Nanobody design against a Tetrasphaera thioesterase family protein

The target was a thioesterase family protein from Tetrasphaera, possibly a single domain of it.

Target sequence: MRYHETDAQGFLFNARYLEVADVAMTEWLRSLGFTYDALVADGLDVSVVTATIHFKSPARFDDVLDADVRCTRVGRSSFVLAVEISRAGDAVATVDLVYVNVDTATATSRPLPEFFTRALVDPRDGPRP

The binder was a 125-residue nanobody, numbered sequentially along its chain.

Starting sequence: QVQLQESGGGLVQAGGSLRLSCAASGRTFSNHNMGWFRQAPGKEREFVAAISSSGGRTKYVDSVKGRFTISRDNSKNTVYLEMNSLKPEDTAVYYCGAPAFFSRGGYFQIIVLYWGQGTQVTVSS

A model of the two together, with the target as the first chain:
């Protein structure tokens, strides 16, 4: 007997929370001052290589969801986001996402651009917890 | 990344008007859609109004259409909510936020990363 596989498929969990996390990541990038065209043109073309979801309580379709996005690790070609999803202060889910910057022509990883890593540690934004 | 501060709340009689302001700091205000939300005692926070980053599109919850107007001034990093014909049921803490909207498979989702601290609006009968 084989129990379900969750890490390789992602979609066997409630796919809704992965969509929430993806939207939250996009808005987080926007808060750092990035446009999508500039990111792609300047060598940041990311893929999710790992997604881990921890469910805390159910959310309804009509809920306003809060998302708190933190970058918890920055590697040479990768970074990790922790997305905490809540509703009115109550924990709904957490999503940990490992992103890798990919050269799509060769299907290999490539270093994060310095403009991106600098933005994650820019003193003008203050320390990141 | 974005810090938001609301002002302009207070006590007003039914039928009155208030103008809420939300001052944003940080380097990216003009990139964000902005919105107003409210939370009445004992209820969950609900969407009130939103305005696109350029200011060209607005959206309102049905209960405030025709009475409330959202606007923004990107040169001042400020979003406004003009509230007219106020009713006691408009009593709530009003929050400014930066919403993202998406719809999928017949449902609509609002996701907010940044909130202000809130300003109290009380409408007496």
């Amino acid at each position: 007997m084989r129990y379900h596989e969750t890490d390789a498929q992602g979609f066997l969990f409630n796919a809704r929370y992965l969509e929430v996390a993806d939207v939250a990541m996009t808005e987080w990038l926007r808060s750092l001052g990035f446009t999508y065209d500039a990111l792609v043109a300047d060598g940041l073309d990311v893929s999710v290589v790992t997604a881990t979801i921890h469910f805390k309580s159910p959310a309804r379709f009509d809920d306003v969801l809060d998302a708190d996005v933190r970058c918890t690790r920055v590697g040479r070609s990768s970074f990790v986001l922790a997305v905490e999803i809540s509703r009115a202060g109550d924990a709904v889910a957490t999503v940990d996402l490992v992103y890798v910057n990919v050269d799509t022509a060769t299907a290999t990883s490539r270093p994060l651009p310095e403009f991106f890593t600098r933005a994650l540690v820019d003193p003008r934004d203050g320390p990141r917890p | 990344q974005v810090q938001l501060q609301e002002s302009g709340g207070g006590l007003v009689q039914a039928g009155g008007s208030l103008r809420l302001s939300c001052a944003a700091s940080g380097r990216t205000f003009s990139n964000h859609n902005m919105g107003w939300f409210r939370q009445a005692p004992g209820k969950e926070r609900e969407f009130v109004a939103a305005i696109s980053s350029s200011g060209g599109r607005t959206k309102y919850v049905d209960s405030v259409k025709g009475r409330f107007t959202i606007s923004r001034d990107n040169s001042k990093n400020t979003v406004y909510l003009e509230m007219n014909s106020l009713k006691p049921e408009d009593t709530a803490v009003y929050y400014c936020g930066a919403p993202a909207f998406f719809s999928r498979g017949g449902y609509f989702q609002i996701i907010v990363l940044y909130w202000g601290q809130g300003t109290q609006v009380t409408v007496s009968s």

The site on the target combined a helical face from Arg16 to Ser31, a strand from Val64 to Val69, and nearby loops. The nanobody's CDR3 paired backbone to backbone with the strand and laid hydrophobic side chains against the helix. All structures and binding outcomes here were computed, and none was measured. Each variant was compared with its parent, the best design at that point.

The first variant carried Gln109Leu in CDR3. The glutamine hydrogen-bonded to the target's Arg16 and Asp63 backbone and rested on Leu65. With the mutation, binding was predicted to strengthen, and the variant became the parent. Leucine packed against Asp63 and Leu65, while binder residues 108 and 110 gained backbone hydrogen bonds to the target's Asp62 and Asp63. Binder Phe102 lost its contact with Val23, and Tyr107 its bond to Glu19. A nonpolar side chain may have let the loop pair further along the strand.

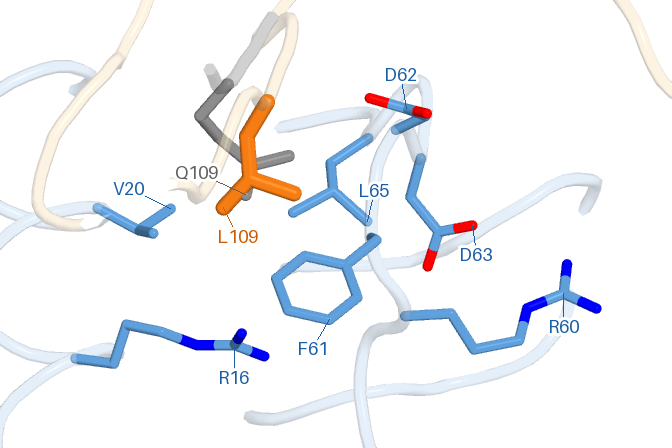
Gln109Leu near the target's Arg16, Asp63 and Leu65, with the old side chain gray, the new one orange and target residues blue. The close-ups each come from a single predicted structure, whose polar contacts are dashed; the description keeps to bonds found in a majority of the models.

Ser103Leu/Leu113Phe changed two CDR3 residues. Ser103 had no lasting target contact, whereas Leu113 sat among the target's Ala24, Glu27, Trp28, Ala67 and Val69. The pair was flagged as probably much looser than the parent and was dropped. No reliable binding pose emerged. A ring could have crowded the space between helix and strand, but either mutation might have been responsible.

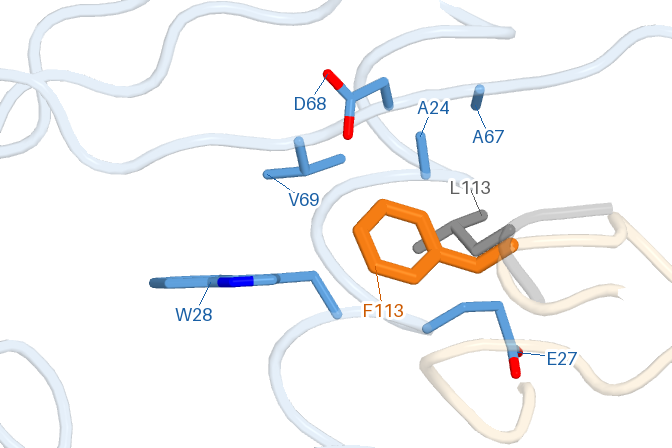
Leu113Phe, overlaid on the parent's pose, among the target's Ala24, Trp28, Ala67 and Val69.

Ser103Leu was then tested alone, again replacing a serine with no stable hold on the target. Its predicted affinity trailed the parent's by a wide margin, and the model could not place the binder with confidence. This mutation was therefore enough to account for the preceding result. The contacts offered no explanation, though a small polar residue may help shape the loop.

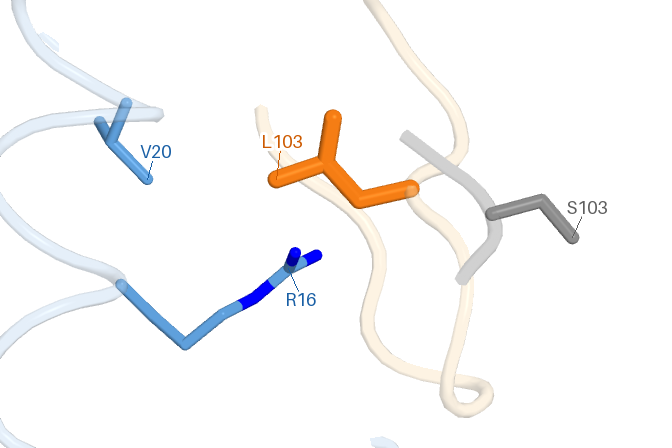
Ser103Leu with the target's Arg16 and Val20.

Phe101Ile altered another CDR3 residue without a persistent target contact. It was a large predicted loss for binding, with no dependable pose. The ring may have supported CDR3 from within the nanobody in a way that a branched aliphatic side chain could not.

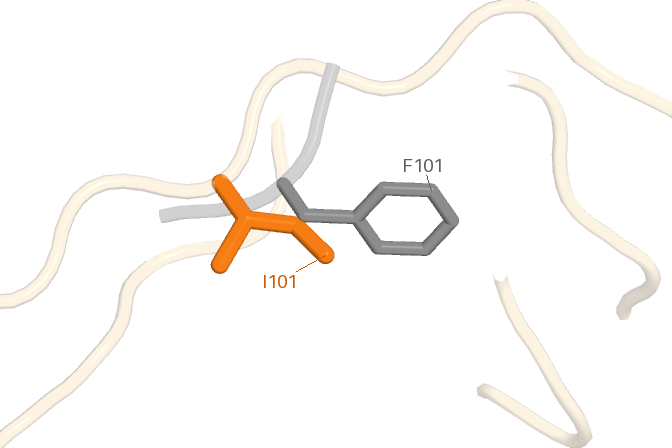
Phe101Ile, with no target residue close enough to be drawn.

Phe108His replaced a CDR3 residue whose link to the target was a backbone hydrogen bond with Asp62. The computed call on binding was favorable, and this variant became the parent. Histidine only grazed Asp62 and Asp63, but binder Phe102 gained packing on the target's Val20, and Tyr107 on Arg60. A smaller, more polar ring may have suited the acidic surroundings and let its neighbors settle.

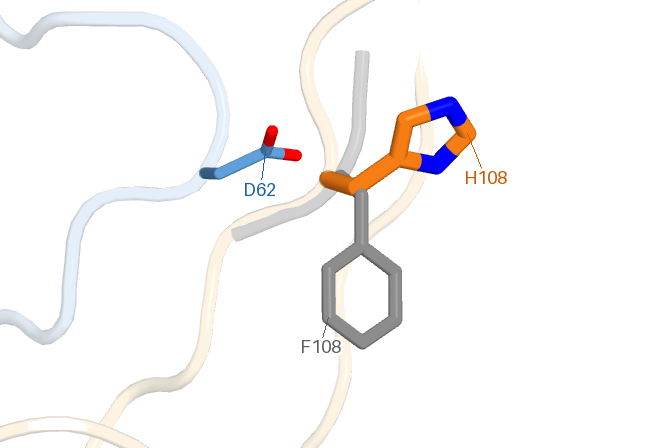
Phe108His beside the target's Asp62.

Phe101Ile was retried on this parent, again at a position with no regular target contact. With it applied, binding was expected to weaken sharply. The pose was once more uncertain, consistent with a structural role for the phenylalanine.

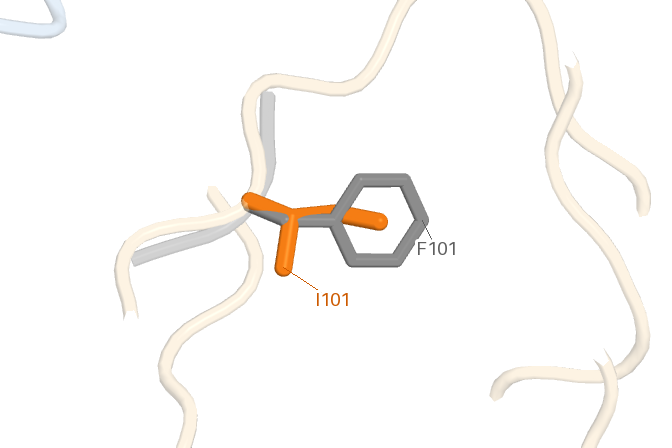
Phe101Ile in the His108 background, with no target residue near enough to show.

Gly106Ser/Leu113Phe combined a change at a CDR3 glycine that brushed the target's Phe61 with one at the leucine lying against Ala24, Glu27, Trp28 and Ala67. The variant was flagged as probably far looser than the parent and gave no trustworthy pose. Serine might have restricted a turn that needed glycine, or phenylalanine might have been too bulky. The two effects could not be separated.

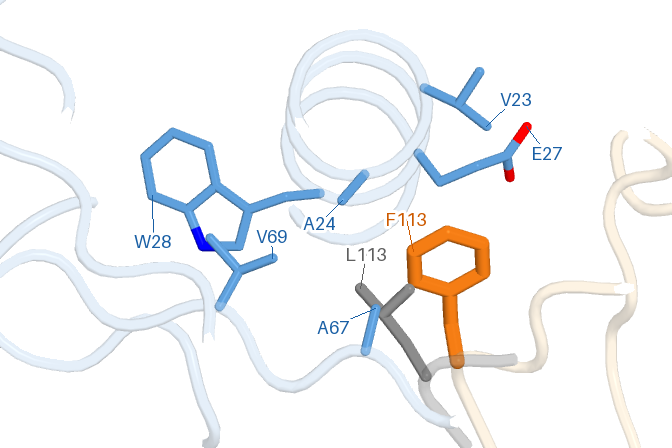
Leu113Phe with the target's Val23, Ala24, Glu27, Trp28, Ala67 and Val69.

Ser103Leu was also applied to the His108 parent, where the serine still lacked a steady partner on the target. Its predicted affinity fell below the parent's, though less severely than before. This time a pose formed, but leucine found no consistent contact either, so the cost probably arose within the loop.

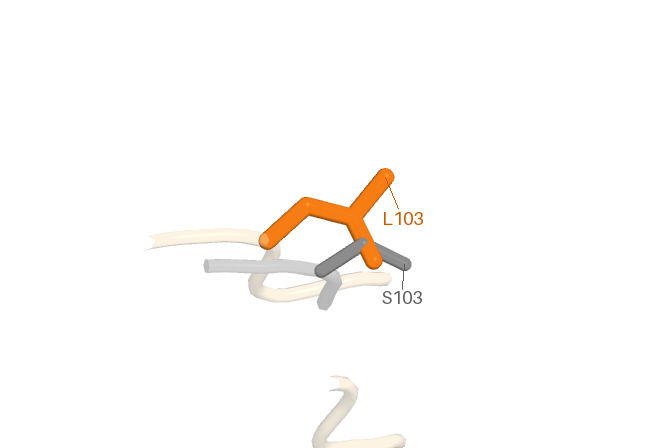
Ser103Leu in the His108 background, with no target residue within drawing range.

Asn31Gln/Arg104Tyr changed CDR1 and CDR3 together. The binder's Asn31 lightly touched the target's Arg30 and Gly33, and Arg104 formed a salt bridge with Glu19. The pair was a predicted gain for binding and was carried forward as the parent. Gln31 packed on Arg30, while Tyr104 lay against the target's Glu5 and Arg16 and hydrogen-bonded to Arg16. Tyrosine may have suited this mixed-charge patch by offering a ring and a hydroxyl without placing a positive charge near Arg16. Neither mutation was tested alone, so the credit belonged to the pair.

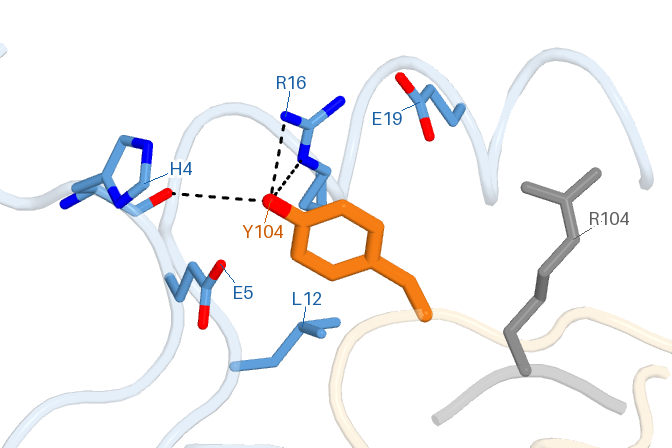
Arg104Tyr among the target's His4, Glu5, Leu12, Arg16 and Glu19.

Leu113Trp replaced the binder leucine enclosed by the target's Ala24, Glu27, Trp28, Ala67 and Val69. The computed verdict on binding was strongly unfavorable, and no convincing pose was found. As a single mutation, it gave the clearest sign that this pocket had little room for an aromatic ring, in keeping with both Leu113Phe variants.

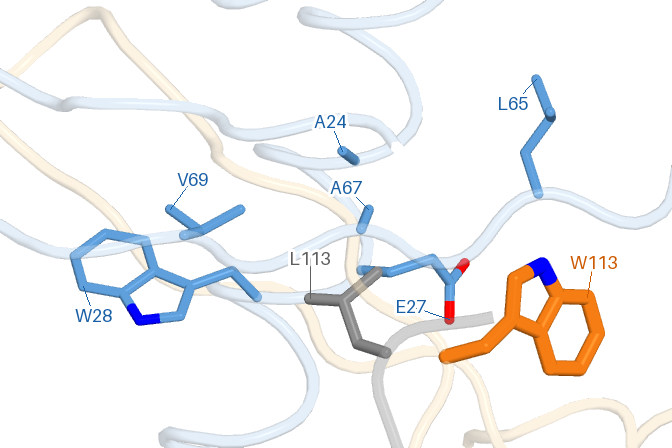
Leu113Trp, overlaid on the parent's pose, among the target's Ala24, Glu27, Trp28, Ala67 and Val69.

Thr28Leu/Tyr107Leu again paired CDR1 and CDR3 mutations. Binder Thr28 skimmed the target's Arg30, Ser31 and Gly33. Tyr107 hydrogen-bonded to the backbone of Gly10 and Leu12 and packed against Phe11, Leu12, Arg60 and Phe61. With both mutations, binding was predicted to weaken greatly. Leu28 only brushed Arg30, and Leu107 kept just the Arg60 contact. Binder His108 gained a backbone bond to Asp62, but His32 lost its packing on Ser31, and Ile110 on Val64. Losing the tyrosine's network seemed the likelier cause, although this pair could not establish it.

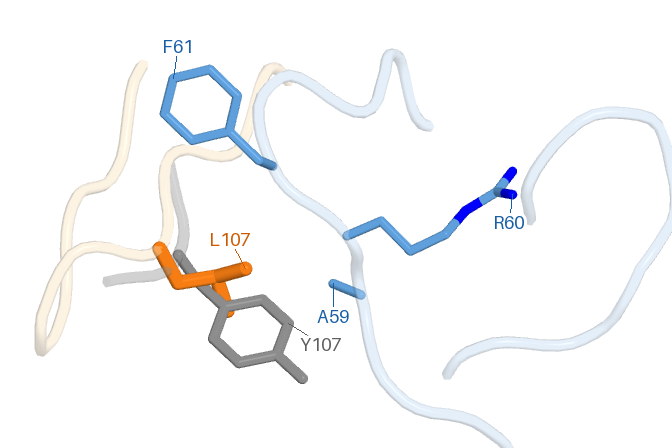
Tyr107Leu near the target's Ala59, Arg60 and Phe61, with the parent overlaid on the variant's pose.

Ile110Val/Val112Ala shortened the CDR3 residues that paired with the target strand. Ile110 made backbone hydrogen bonds to Asp63 and Leu65 and packed on Val64, while Val112 bonded to the backbone of Leu65 and Ala67. The variant was flagged as likely to be much looser than the parent, and its placement was unreliable. Backbone bonds do not require a particular side chain, but trimming these two may have reduced packing, and alanine favors a strand less than valine does.

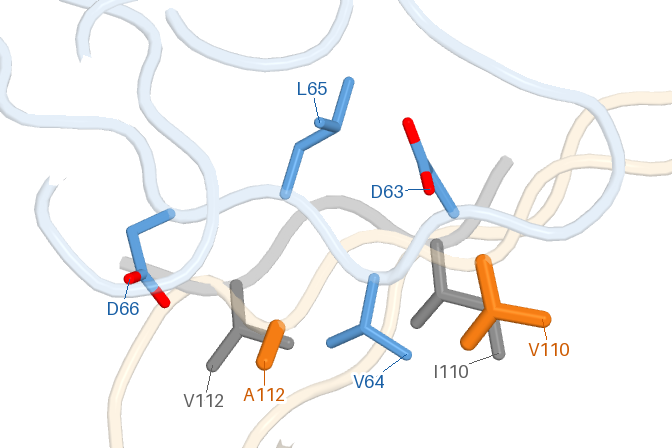
Ile110Val/Val112Ala, overlaid on the parent's pose, along the target's Asp63, Val64, Leu65 and Asp66.

Ala100Arg altered a CDR3 residue resting on the target's Glu27. Its modelled affinity was far below the parent's, with no credible pose. Although arginine could in principle pair with the glutamate, there was probably too little space, and the target's Arg30 lay nearby.

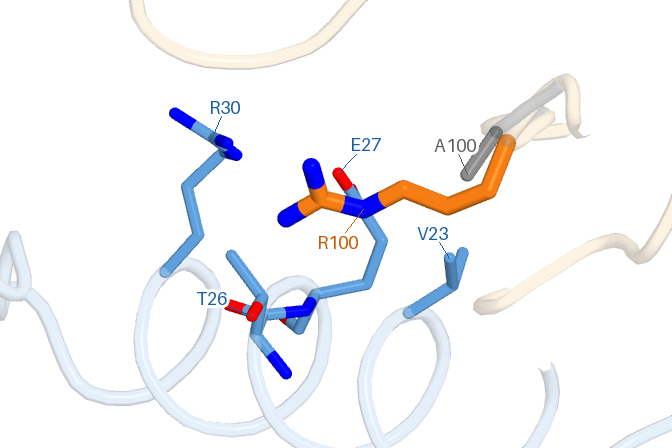
Ala100Arg, overlaid on the parent's pose, near the target's Val23, Thr26, Glu27 and Arg30.

Ile110Arg replaced the binder residue that covered the target's Val64 and bonded to the backbone of Asp63 and Leu65. It was a major predicted loss for binding, and the model settled on no pose. The nearby Asp62 and Asp63 evidently did not compensate for losing a branched, hydrophobic strand residue.

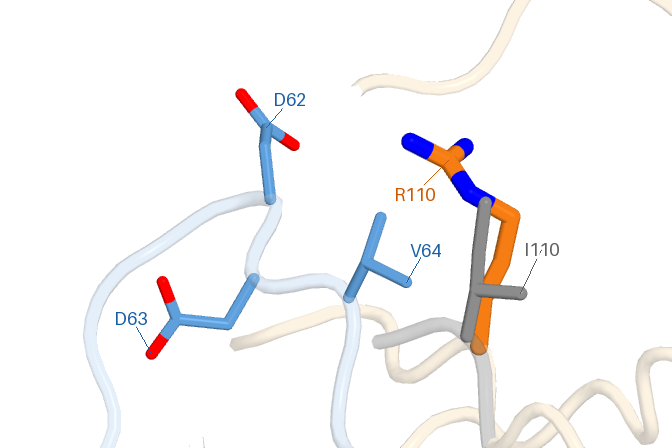
Ile110Arg, overlaid on the parent's pose, beside the target's Asp62, Asp63 and Val64.

Tyr107Arg changed the binder residue that bridged the target's Gly10 to Leu12 loop and Arg60 and Phe61. The prediction for binding was strongly unfavorable, and the binder could not be confidently positioned. Arginine has length and hydrogen-bond donors, but it lacks the phenol ring and would probably have brought like charge close to Arg60.

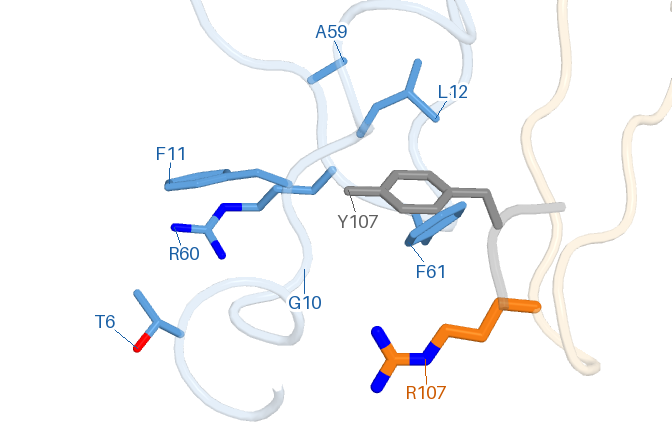
Tyr107Arg among the target's Gly10, Phe11, Leu12, Arg60 and Phe61.

Tyr107Leu alone tested that same bridging position with a nonpolar side chain. With it applied, binding was expected to weaken markedly. Leucine packed only on the target's Phe61 and could not make the tyrosine's hydrogen bonds. Binder Tyr104 lost its contact with Glu5, while His108 gained the backbone bond to Asp62. The mutation thus sufficed to explain the Thr28Leu/Tyr107Leu result, and suggested that hydrophobicity alone was not enough here.

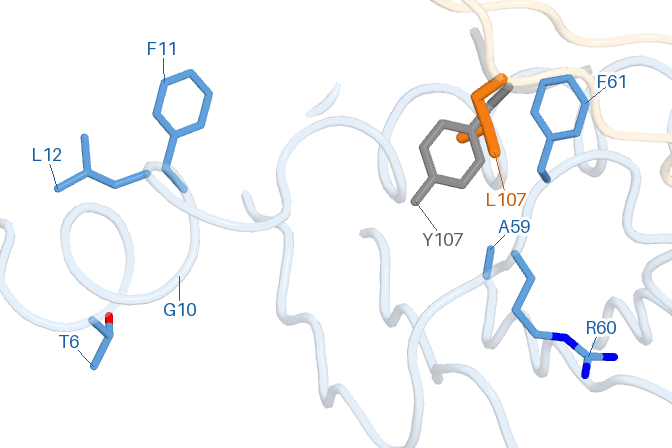
Tyr107Leu among the target's Gly10, Phe11, Leu12, Arg60 and Phe61.

His108Phe restored the starting residue where histidine lightly touched the target's Asp62 and Asp63. It was flagged as probably far looser than the parent and was not kept. The backbone bond to Asp62 returned, but binder Tyr104 lost its packing on Glu5, and Tyr107 on Arg60. This mirrored Phe108His and suggested that position 108 mattered through the seating of its neighbors.

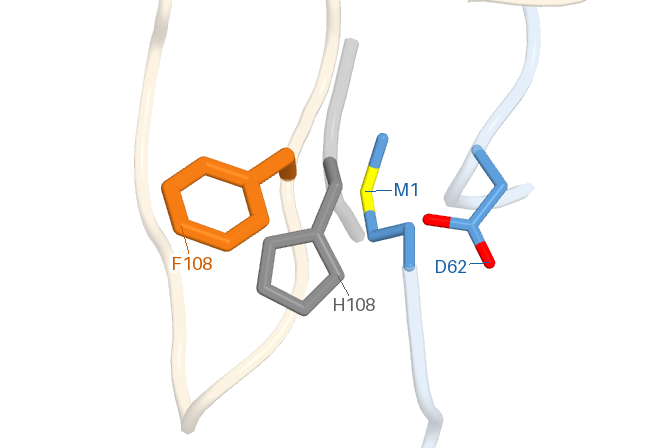
His108Phe near the target's Met1 and Asp62.

The best design overall carried Asn31Gln/Arg104Tyr/Phe108His/Gln109Leu. It was predicted to bind far better than the starting nanobody, with a confidently modelled interface.

Final sequence: QVQLQESGGGLVQAGGSLRLSCAASGRTFSQHNMGWFRQAPGKEREFVAAISSSGGRTKYVDSVKGRFTISRDNSKNTVYLEMNSLKPEDTAVYYCGAPAFFSYGGYHLIIVLYWGQGTQVTVSS

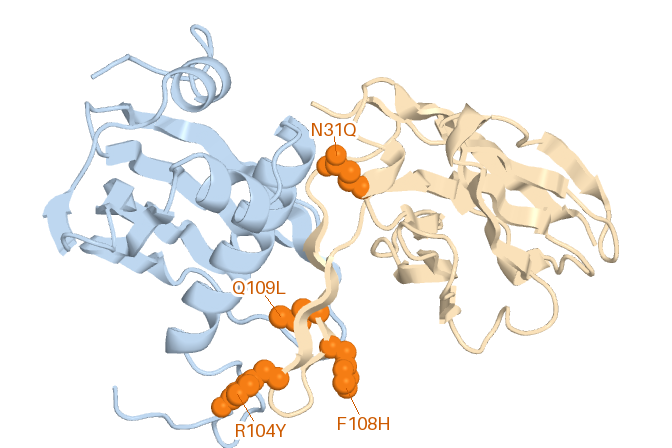
The final complex, with the target pale blue, the binder pale orange and side chains that differ from the start as orange spheres.

The predictions favored a binder whose CDR3 extended the target's strand, with branched hydrophobic residues at 110 and 112 pairing along Asp63, Leu65 and Ala67. They favored Leu113 in the pocket between helix and strand, a small residue at 100 against Glu27, and Tyr107, whose ring and hydroxyl tied the target's loops together. Leucine was preferred to glutamine at 109 and histidine to phenylalanine at 108, while Tyr104 and Gln31 were supported as a pair. Binder Phe102 and Ile111 covered the helix around Val20, and framework Phe37 and Trp115 covered Val64, though none of these was varied.

The predictions argued against aromatic bulk at 113, arginine at 100, 107 or 110, leucine at 107, and shortening 110 and 112 together. They also favored keeping Phe101 and Ser103, which appeared to matter despite having no lasting contact with the target.